# Tuning a nanobody against a grass UBA domain-containing protein

The starting design is a 114-residue nanobody that sits against a mostly helical face of its target, a UBA domain-containing protein from the Panicoideae grasses. The target sequence may represent just one domain of that protein.

Target: MVMYLRHPDAASKLLSSGFSLEDCTSRAQRLFKDDNHMLYSALTLLRQNIEIRQSFMTLEESYARGYIEYELKDSGML

Starting nanobody: QVQLVESGGGLVQAEGSLRLSCLVSGDISSSYMIGWYRQAPGKQREFVARIFSSGKIFYADSVRGRFTISKDNSKKTLYLQMGSLQPEDTAVYYCRLFSRGDYWGQGTQVTVSS

Here is the predicted structure of the unmutated complex.
């Protein structure tokens, strides 16, 4: 699978503190820790789409997992 | 349950303006995010703009500075003010609300002629 961001190096380092890939990864690991296949798919989607990353990190945690599950189904990655 | 109805689309010349509306059957103030997406013929649906319940607003780079998203909770209505329209803005525009569920409207056609 080929993964990329609009600005992959800048996205990993220059994204603000609320939207860094490191923060997204930590939140995803916490939310999907019981489902490694879902976690991998979620991380792939988050690396590919800054808009989804913004939504994932802006939503309250109680809704963030469901949001990602919906986006994965809509994108065909589930 | 939630229903979303878009209106305000139409045919407009390049450099023109349109204002889209999305009427929400339900409490828009309890939504966790609400926004606009668009889909041009033969292309994937793409994000345009959204507002979170916190008041945070995000725009796609392609529309920043030209489009303005806003909402009026008392009217249960989301708006998209579109200015400096170009032919590449031609698409069906969809309202989306994500809360305890993920809801989409039927779409409204915007056509920008050169």
């Amino acid at each position: 699978m080929v993964m990329y961001l609009r600005h992959p190096d800048a996205a990993s380092k220059l994204l603000s503190s609320g939207f860094s890939l490191e923060d997204c990864t930590s939140r995803a690991q916490r939310l999907f820790k019981d489902d490694n296949h879902m976690l991998y798919s979620a991380l792939t989607l988050l690396r590919q789409n800054i808009e989804i990353r913004q939504s994932f990190m802006t939503l309250e945690e109680s809704y963030a997992r469901g949001y990602i599950e919906y986006e994965l189904k809509d994108s065909g990655m589930l | 349950q939630v229903q979303l109805v878009e209106s305000g689309g139409g045919l407009v010349q390049a450099e023109g303006s349109l204002r889209l509306s999305c009427l929400v059957s339900g409490d828009i103030s309890s939504s966790y995010m609400i926004g606009w997406y668009r889909q041009a013929p033969g292309k994937q649906r793409e994000f345009v703009a959204r507002i979170f319940s916190s008041g945070k607003i995000f725009y796609a780079d392609s529309v920043r500075g030209r489009f303005t998203i806003s909402k009026d909770n008392s009217k249960k209505t989301l708006y998209l003010q579109m200015g400096s329209l170009q032919p590449e803005d031609t698409a069906v525009y969809y309202c989306r609300l994500f809360s305890r569920g993920d809801y989409w409207g039927q779409g409204t056609q915007v056509t920008v002629s050169s």

Residues are numbered sequentially along each chain, not by an antibody scheme. The structures here are computed, so every effect on binding is a prediction rather than a measurement.

The nanobody's CDR1 meets the target's Tyr63 and Tyr67. CDR2 covers the stretch from Glu51 to Leu59 and reaches Phe19, while CDR3 touches Leu59, Tyr67, Tyr70 and Glu71. Each round mutates the running best and is compared with it.

## Round 1: Y32P

Q: The binder's Tyr32, in CDR1, rests against the target's Tyr63 and hydrogen-bonds to it. Does predicted binding survive Y32P intact?

A: Yes, and it improves, so Y32P is carried forward. Pro32 keeps the Tyr63 contact without the hydrogen bond. The binder's Phe98 now reaches Tyr63 too, while its Arg50 lies less snugly against Glu51. A compact, rigid proline may steady the loop and leave room for Phe98.

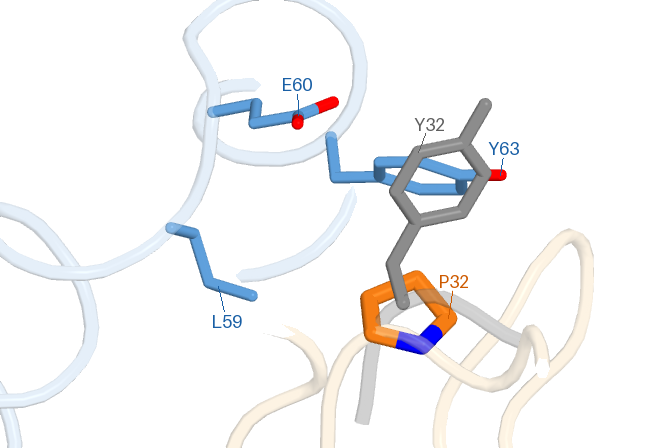
Y32P beside the target's Leu59, Glu60 and Tyr63, with the old side chain in gray, the new one in orange and target residues in blue. The close-ups each come from a single predicted structure, whose polar contacts are dashed; the text counts only contacts that most of the models share.

## Round 2: R96K

Q: In CDR3, the binder's Arg96 forms a salt bridge with the target's Glu71. With R96K, is modelled binding tightened or loosened?

A: Loosened, by the look of it, and Arg96 stays. Lysine keeps the salt bridge, and the binder even adds contacts with Leu59 and Tyr70 elsewhere, so the contacts do not explain the decline. Arginine's broader charged group may simply fit better.

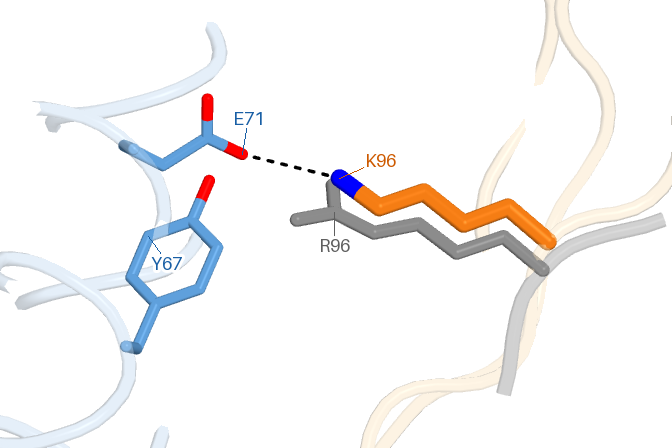
R96K with the target's Tyr67 and Glu71.

## Round 3: F52Y and K56A

Q: In CDR2, the binder's Phe52 lies across the target's Ser55, Thr58 and Leu59, and its Lys56 leans on Thr58. What consequence do F52Y and K56A have for binding?

A: Binding is predicted to become weaker, and the pair is dropped. Tyr52 keeps the ring's contacts and adds a hydrogen bond to Ser55, but Ala56 has no lasting contact with the target. The cost could come from burying a hydroxyl, shortening the lysine, or both.

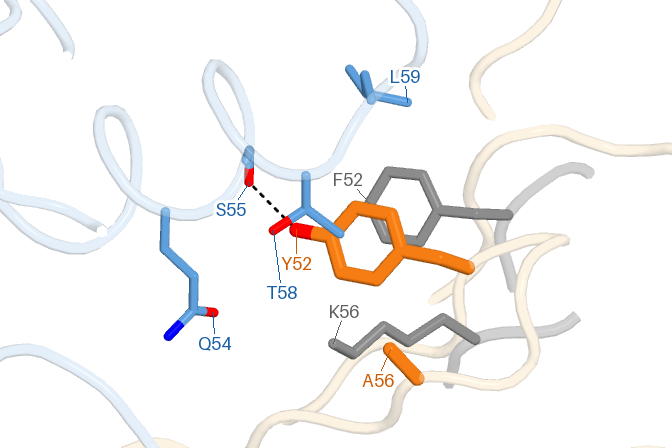
F52Y and K56A with the target's Gln54, Ser55, Thr58 and Leu59.

## Round 4: R96F

Q: R96F puts an aromatic ring where the binder's Arg96 pairs with the target's Glu71. How would you summarise the consequence?

A: Reduced binding, in the model, so arginine remains. Phe96 settles against Tyr70, but the salt bridge is gone and the binder's Phe98 loses Leu59. With lysine also falling short, this position seems to favor arginine's shape as well as its charge.

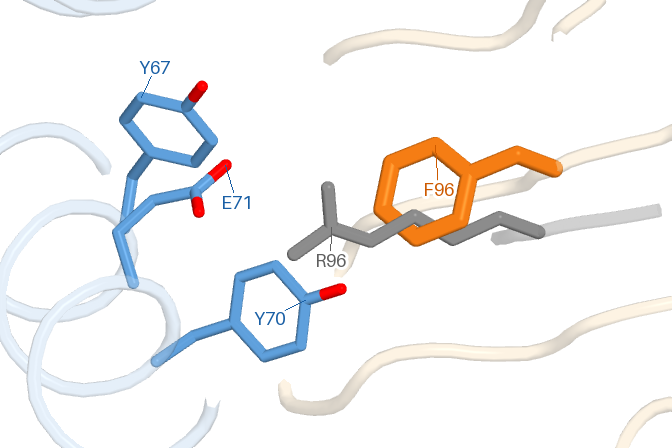
R96F with the target's Tyr67, Tyr70 and Glu71.

## Round 5: F58K

Q: The binder's Phe58, in CDR2, sits against the target's Gln54 and Thr58. Does predicted binding survive F58K intact?

A: No, it weakens sharply, and the mutation is discarded. Lys58 finds no steady partner, and the nanobody moves on the target. Its Arg45 loses a salt bridge to Asp74, its Arg50 a hydrogen bond to the Glu51 backbone, and its Lys56 the Thr58 contact. The flat ring probably anchors this edge in a way a flexible, charged chain cannot.

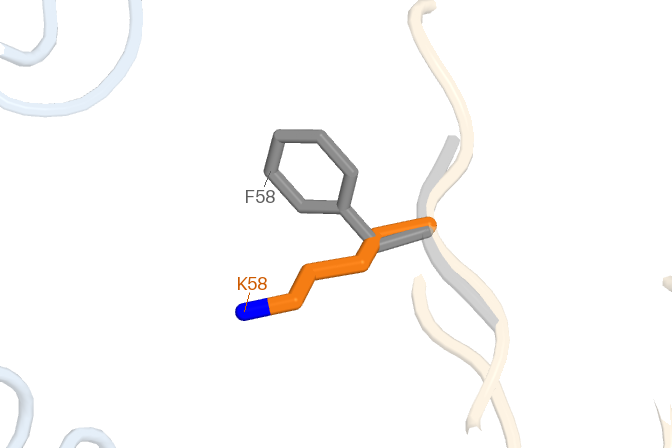
F58K, with the two designs superimposed.

## Round 6: P32H

Q: The binder's Pro32 touches the target's Tyr63. With P32H, is modelled binding tightened or loosened?

A: Loosened, it appears, so proline is kept. His32 still touches Tyr63, while the binder's Lys56 slips off Thr58. Since tyrosine, proline and histidine all reach Tyr63, proline's advantage may lie in how it shapes the loop.

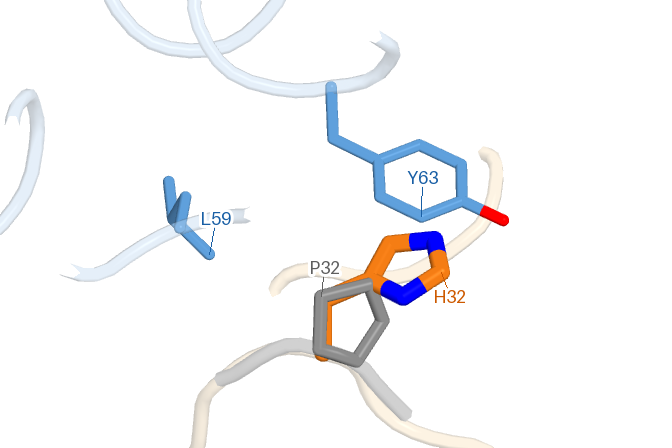
P32H with the target's Leu59 and Tyr63.

## Round 7: R50K

Q: The binder's Arg50, in CDR2, forms a salt bridge with the target's Glu51 and hydrogen-bonds to that residue's backbone and to Ser55. What consequence does R50K have?

A: Binding is expected to become stronger, and R50K joins the running best. Lys50 preserves those interactions and also nestles against Glu51, which gains a hydrogen bond from the binder's framework Tyr37. The slimmer lysine plausibly makes room for that bond. The same swap hurt at position 96, so a conservative mutation has to be judged in its own surroundings.

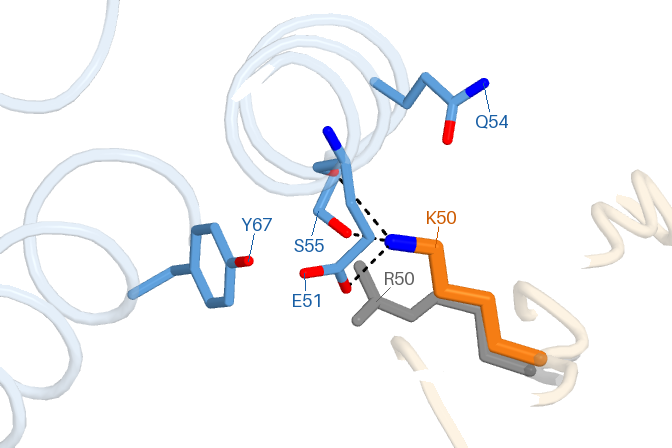
R50K with the target's Glu51, Gln54, Ser55 and Tyr67.

## Round 8: S99I and D102F

Q: In CDR3, the binder's Ser99 only grazes the target's Tyr63, and its Asp102 rests on Tyr70. How would you sum up S99I with D102F?

A: Essentially unaltered binding is predicted, and the running best stands. Ile99 makes no consistent contact, while Phe102 spreads over Tyr67, Tyr70 and Glu71. The nanobody repositions, bringing CDR1 against Ser55 and Leu59, but its Phe98 loses Gly66 and Tyr70 and its Arg45 loses Asp74. Gains and losses may roughly cancel.

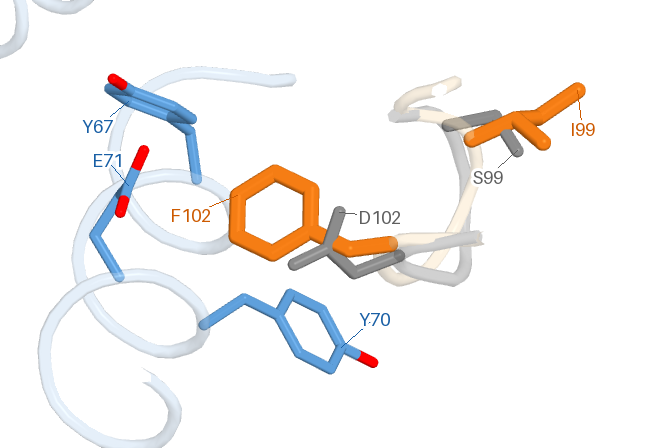
S99I and D102F with the target's Tyr67, Tyr70 and Glu71, the two designs superimposed.

## Round 9: F52M and F58H

Q: The binder's Phe52 covers the target's Ser55, Thr58 and Leu59, and its Phe58 now touches Phe19 and Thr58. Does predicted binding survive F52M and F58H intact?

A: No, it falls steeply, and neither is kept. The model cannot place this variant with confidence, so there are no new contacts to read. Trading the phenylalanines for a flexible chain and a more polar ring may remove too much nonpolar support, though the blame cannot be divided.

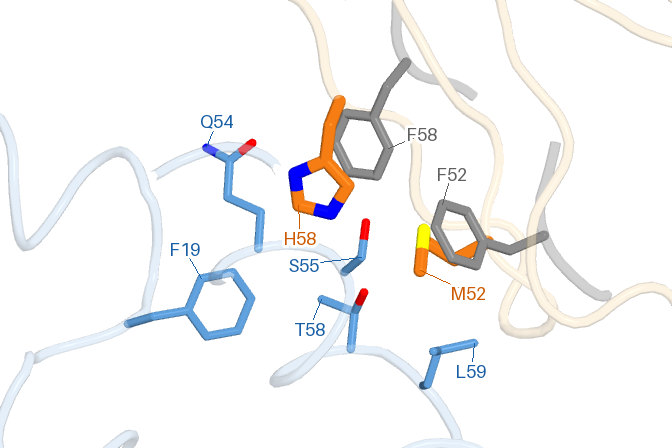
F52M and F58H with the target's Phe19, Gln54, Ser55, Thr58 and Leu59.

## Round 10: P32D

Q: P32D places a negative charge where the binder's Pro32 meets the target's Tyr63. Is modelled binding tightened or loosened?

A: Loosened considerably, by the look of it, and Pro32 stays. Asp32 still touches Tyr63, but the binder's Phe98 no longer does. Aspartate gives up proline's rigidity, and its charge is probably a poor match for this largely nonpolar spot.

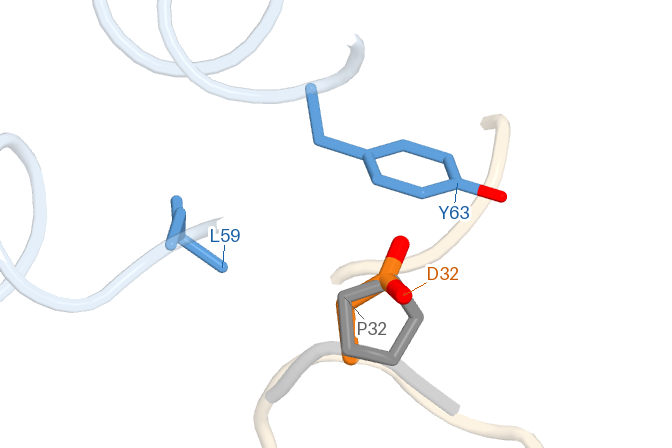
P32D with the target's Leu59 and Tyr63.

## Round 11: F52L and K56Y

Q: The binder's Phe52 spans the target's Ser55, Thr58 and Leu59, with its Lys56 also on Thr58. What consequence do F52L and K56Y have?

A: Predicted binding becomes much weaker, so both are left behind. Leu52 holds Thr58 and Leu59 but misses Ser55, and Tyr56 stays on Thr58. The nanobody sits differently, and its Phe98 loses Leu59. A smaller residue at 52 or a bulkier one at 56 could each disturb the fit.

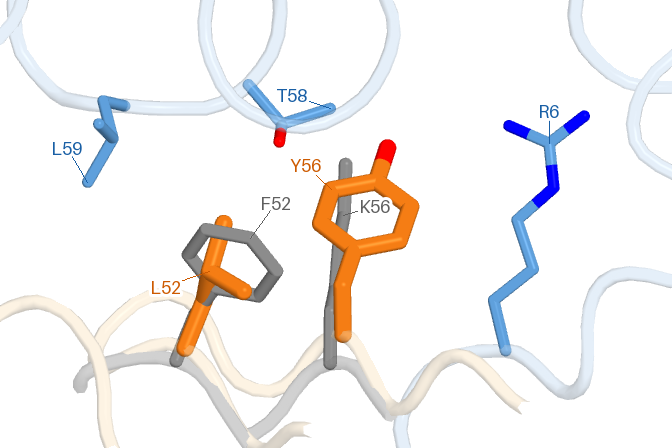
F52L and K56Y with the target's Arg6, Thr58 and Leu59, the two designs superimposed.

## Round 12: G101L

Q: The binder's Gly101, in CDR3, just brushes the target's Tyr70. How would you summarise the effect of G101L?

A: Much the same binding, in the model, and the running best is unchanged. Leu101 also only skims Tyr70. The position appears to lie at the rim, where a bigger side chain finds little to hold.

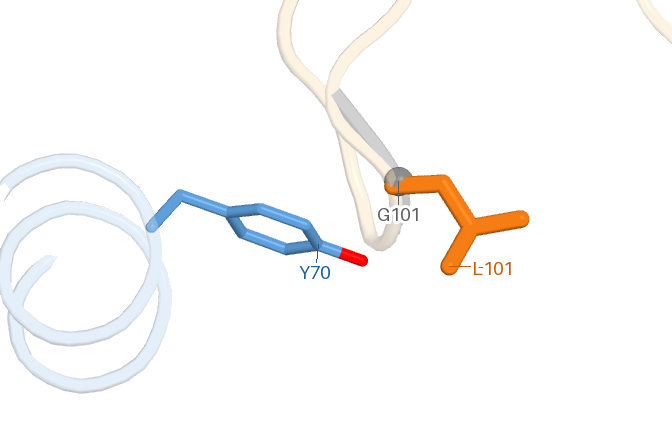
G101L with the target's Tyr70, the two designs superimposed.

## Round 13: M33L and D102M

Q: The binder's Met33, in CDR1, lies against the target's Tyr67, and its Asp102 against Tyr70. Does predicted binding survive M33L and D102M intact?

A: Yes, and it improves, so both enter the running best. Leu33 keeps Tyr67, while Met102 extends across Tyr67, Tyr70 and Glu71. The binder's Lys50 gains a hydrogen bond to Gln54, and its Arg96 takes over from Arg45 in pairing with Asp74.

Removing a negative charge near the target's Glu71 and Asp74 may help, as may covering the tyrosines. However, Phe102 reached the same residues in round 8 with no net gain, and neither mutation here is tested alone, so the credit belongs to the pair.

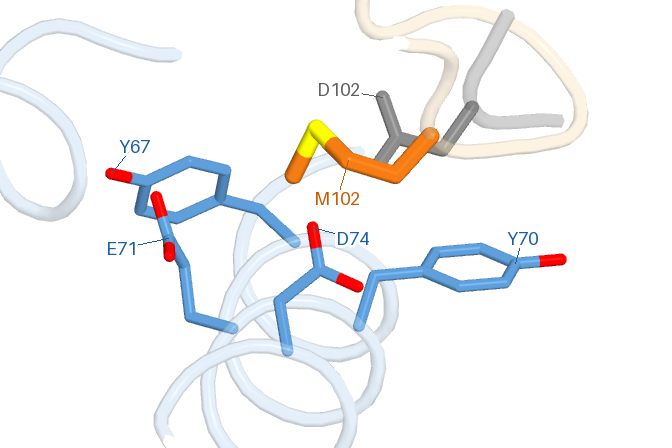
D102M with the target's Tyr67, Tyr70, Glu71 and Asp74.

## Round 14: F98E

Q: The binder's Phe98, in CDR3, sits among the target's Leu59, Tyr63, Gly66, Tyr67 and Tyr70. With F98E, is modelled binding tightened or loosened?

A: Greatly loosened, it seems, and Phe98 is retained. No reliable bound arrangement emerges. Glutamate would have to shed water to enter this hydrophobic patch, with no positive partner among those target residues to compensate.

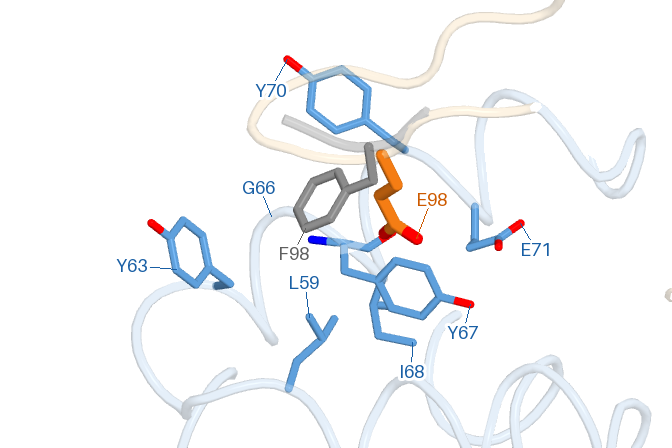
F98E overlaid on the earlier design, with the target's Leu59, Tyr63, Gly66, Tyr67, Ile68, Tyr70 and Glu71.

## Round 15: L33R

Q: The binder's Leu33 rests on the target's Tyr67. What consequence does L33R have?

A: Binding is predicted to become far weaker, so leucine stays. The variant's position on the target is too uncertain to describe. Methionine and leucine both fit here, which suggests that arginine is too long or too charged for the space.

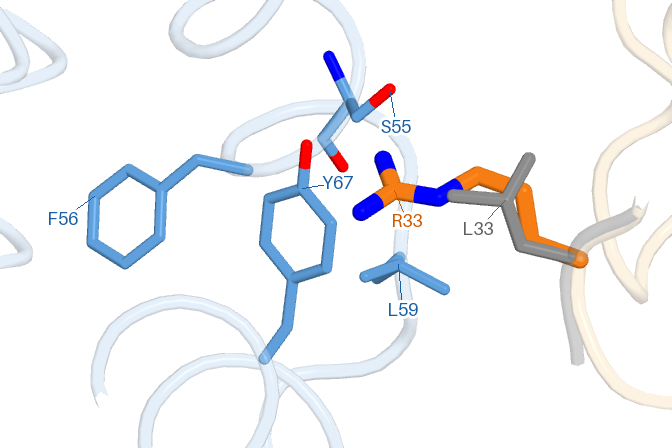
L33R overlaid on the earlier design, with the target's Ser55, Phe56, Leu59 and Tyr67.

## Round 16: F52Y and M102N

Q: The binder's Phe52 contacts the target's Ser55, Thr58 and Leu59, and its Met102 contacts Tyr67, Tyr70 and Glu71. How would you sum up F52Y with M102N?

A: Greatly reduced binding is expected, and the pair is set aside. Tyr52 again hydrogen-bonds to Ser55. Asn102 keeps Tyr70 and hydrogen-bonds to Asp74, but gives up Tyr67 and Glu71. The binder's Lys50 also loses Gln54, and its Tyr37 fits less closely against Glu51. The new hydrogen bonds apparently do not repay these losses, though either mutation could be responsible.

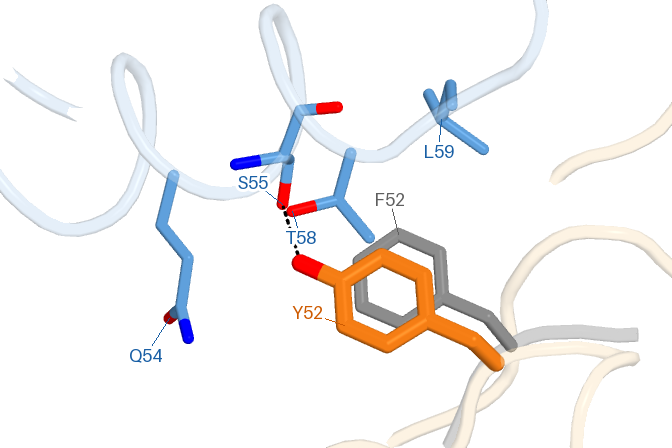
F52Y with the target's Gln54, Ser55, Thr58 and Leu59.

## Round 17: F98L

Q: F98L puts an aliphatic side chain where the binder's Phe98 meets the target's Leu59, Tyr63, Gly66, Tyr67 and Tyr70. Does predicted binding survive intact?

A: Yes, about intact, though the variant does not displace the running best. Leu98 keeps Leu59, Tyr67 and Tyr70 but loses Tyr63 and Gly66, while the binder's Pro32 picks up Leu59. Set beside the glutamate result, this suggests that hydrophobicity matters more here than an aromatic ring.

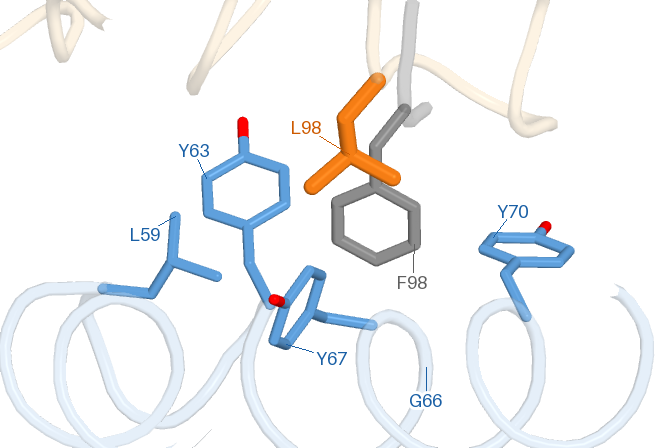
F98L with the target's Leu59, Tyr63, Gly66, Tyr67 and Tyr70.

## What this target wants from a binder

The best design overall comes from round 13 and carries Y32P, M33L, R50K and D102M. It is predicted to bind far better than the start, with a confidently modelled interface.

Final nanobody: QVQLVESGGGLVQAEGSLRLSCLVSGDISSSPLIGWYRQAPGKQREFVAKIFSSGKIFYADSVRGRFTISKDNSKKTLYLQMGSLQPEDTAVYYCRLFSRGMYWGQGTQVTVSS

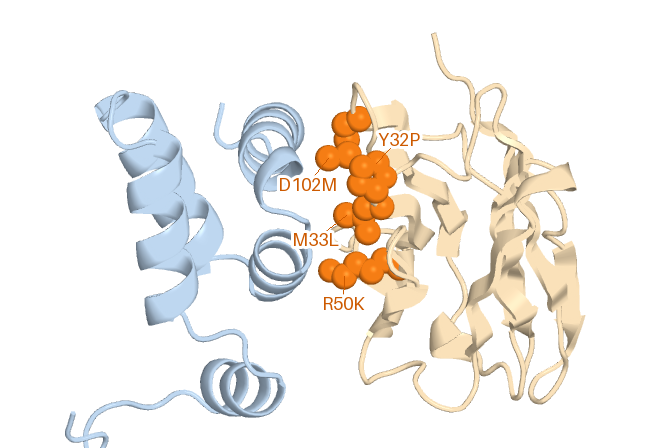
The whole final complex, with the target in pale blue, the binder in pale orange and side chains that differ from the start as orange spheres.

The predictions favor nonpolar cover for the target's Leu59, Tyr63, Tyr67 and Tyr70. On the binder, that means proline at 32, phenylalanine or leucine at 98, and leucine at 33 together with methionine at 102. Over the target's Phe19 and its Gln54 to Leu59 stretch, they favor keeping the binder's Phe52 and Phe58, with Lys56 alongside, although positions 52 and 56 are only ever changed in pairs of mutations.

The target's flanking acids are best met by positive side chains of the right shape: lysine at binder position 50 for Glu51, and arginine at 96 for Glu71 and Asp74. The binder's framework supports them, with Tyr37 and Phe47 at Glu51 and Trp104 at Asp74.

The models argue against the charged replacements tried at binder positions 32, 33, 58 and 98, and against giving up close nonpolar contact to gain a hydrogen bond. Extra bulk at the rim, as at position 101, brings no predicted benefit.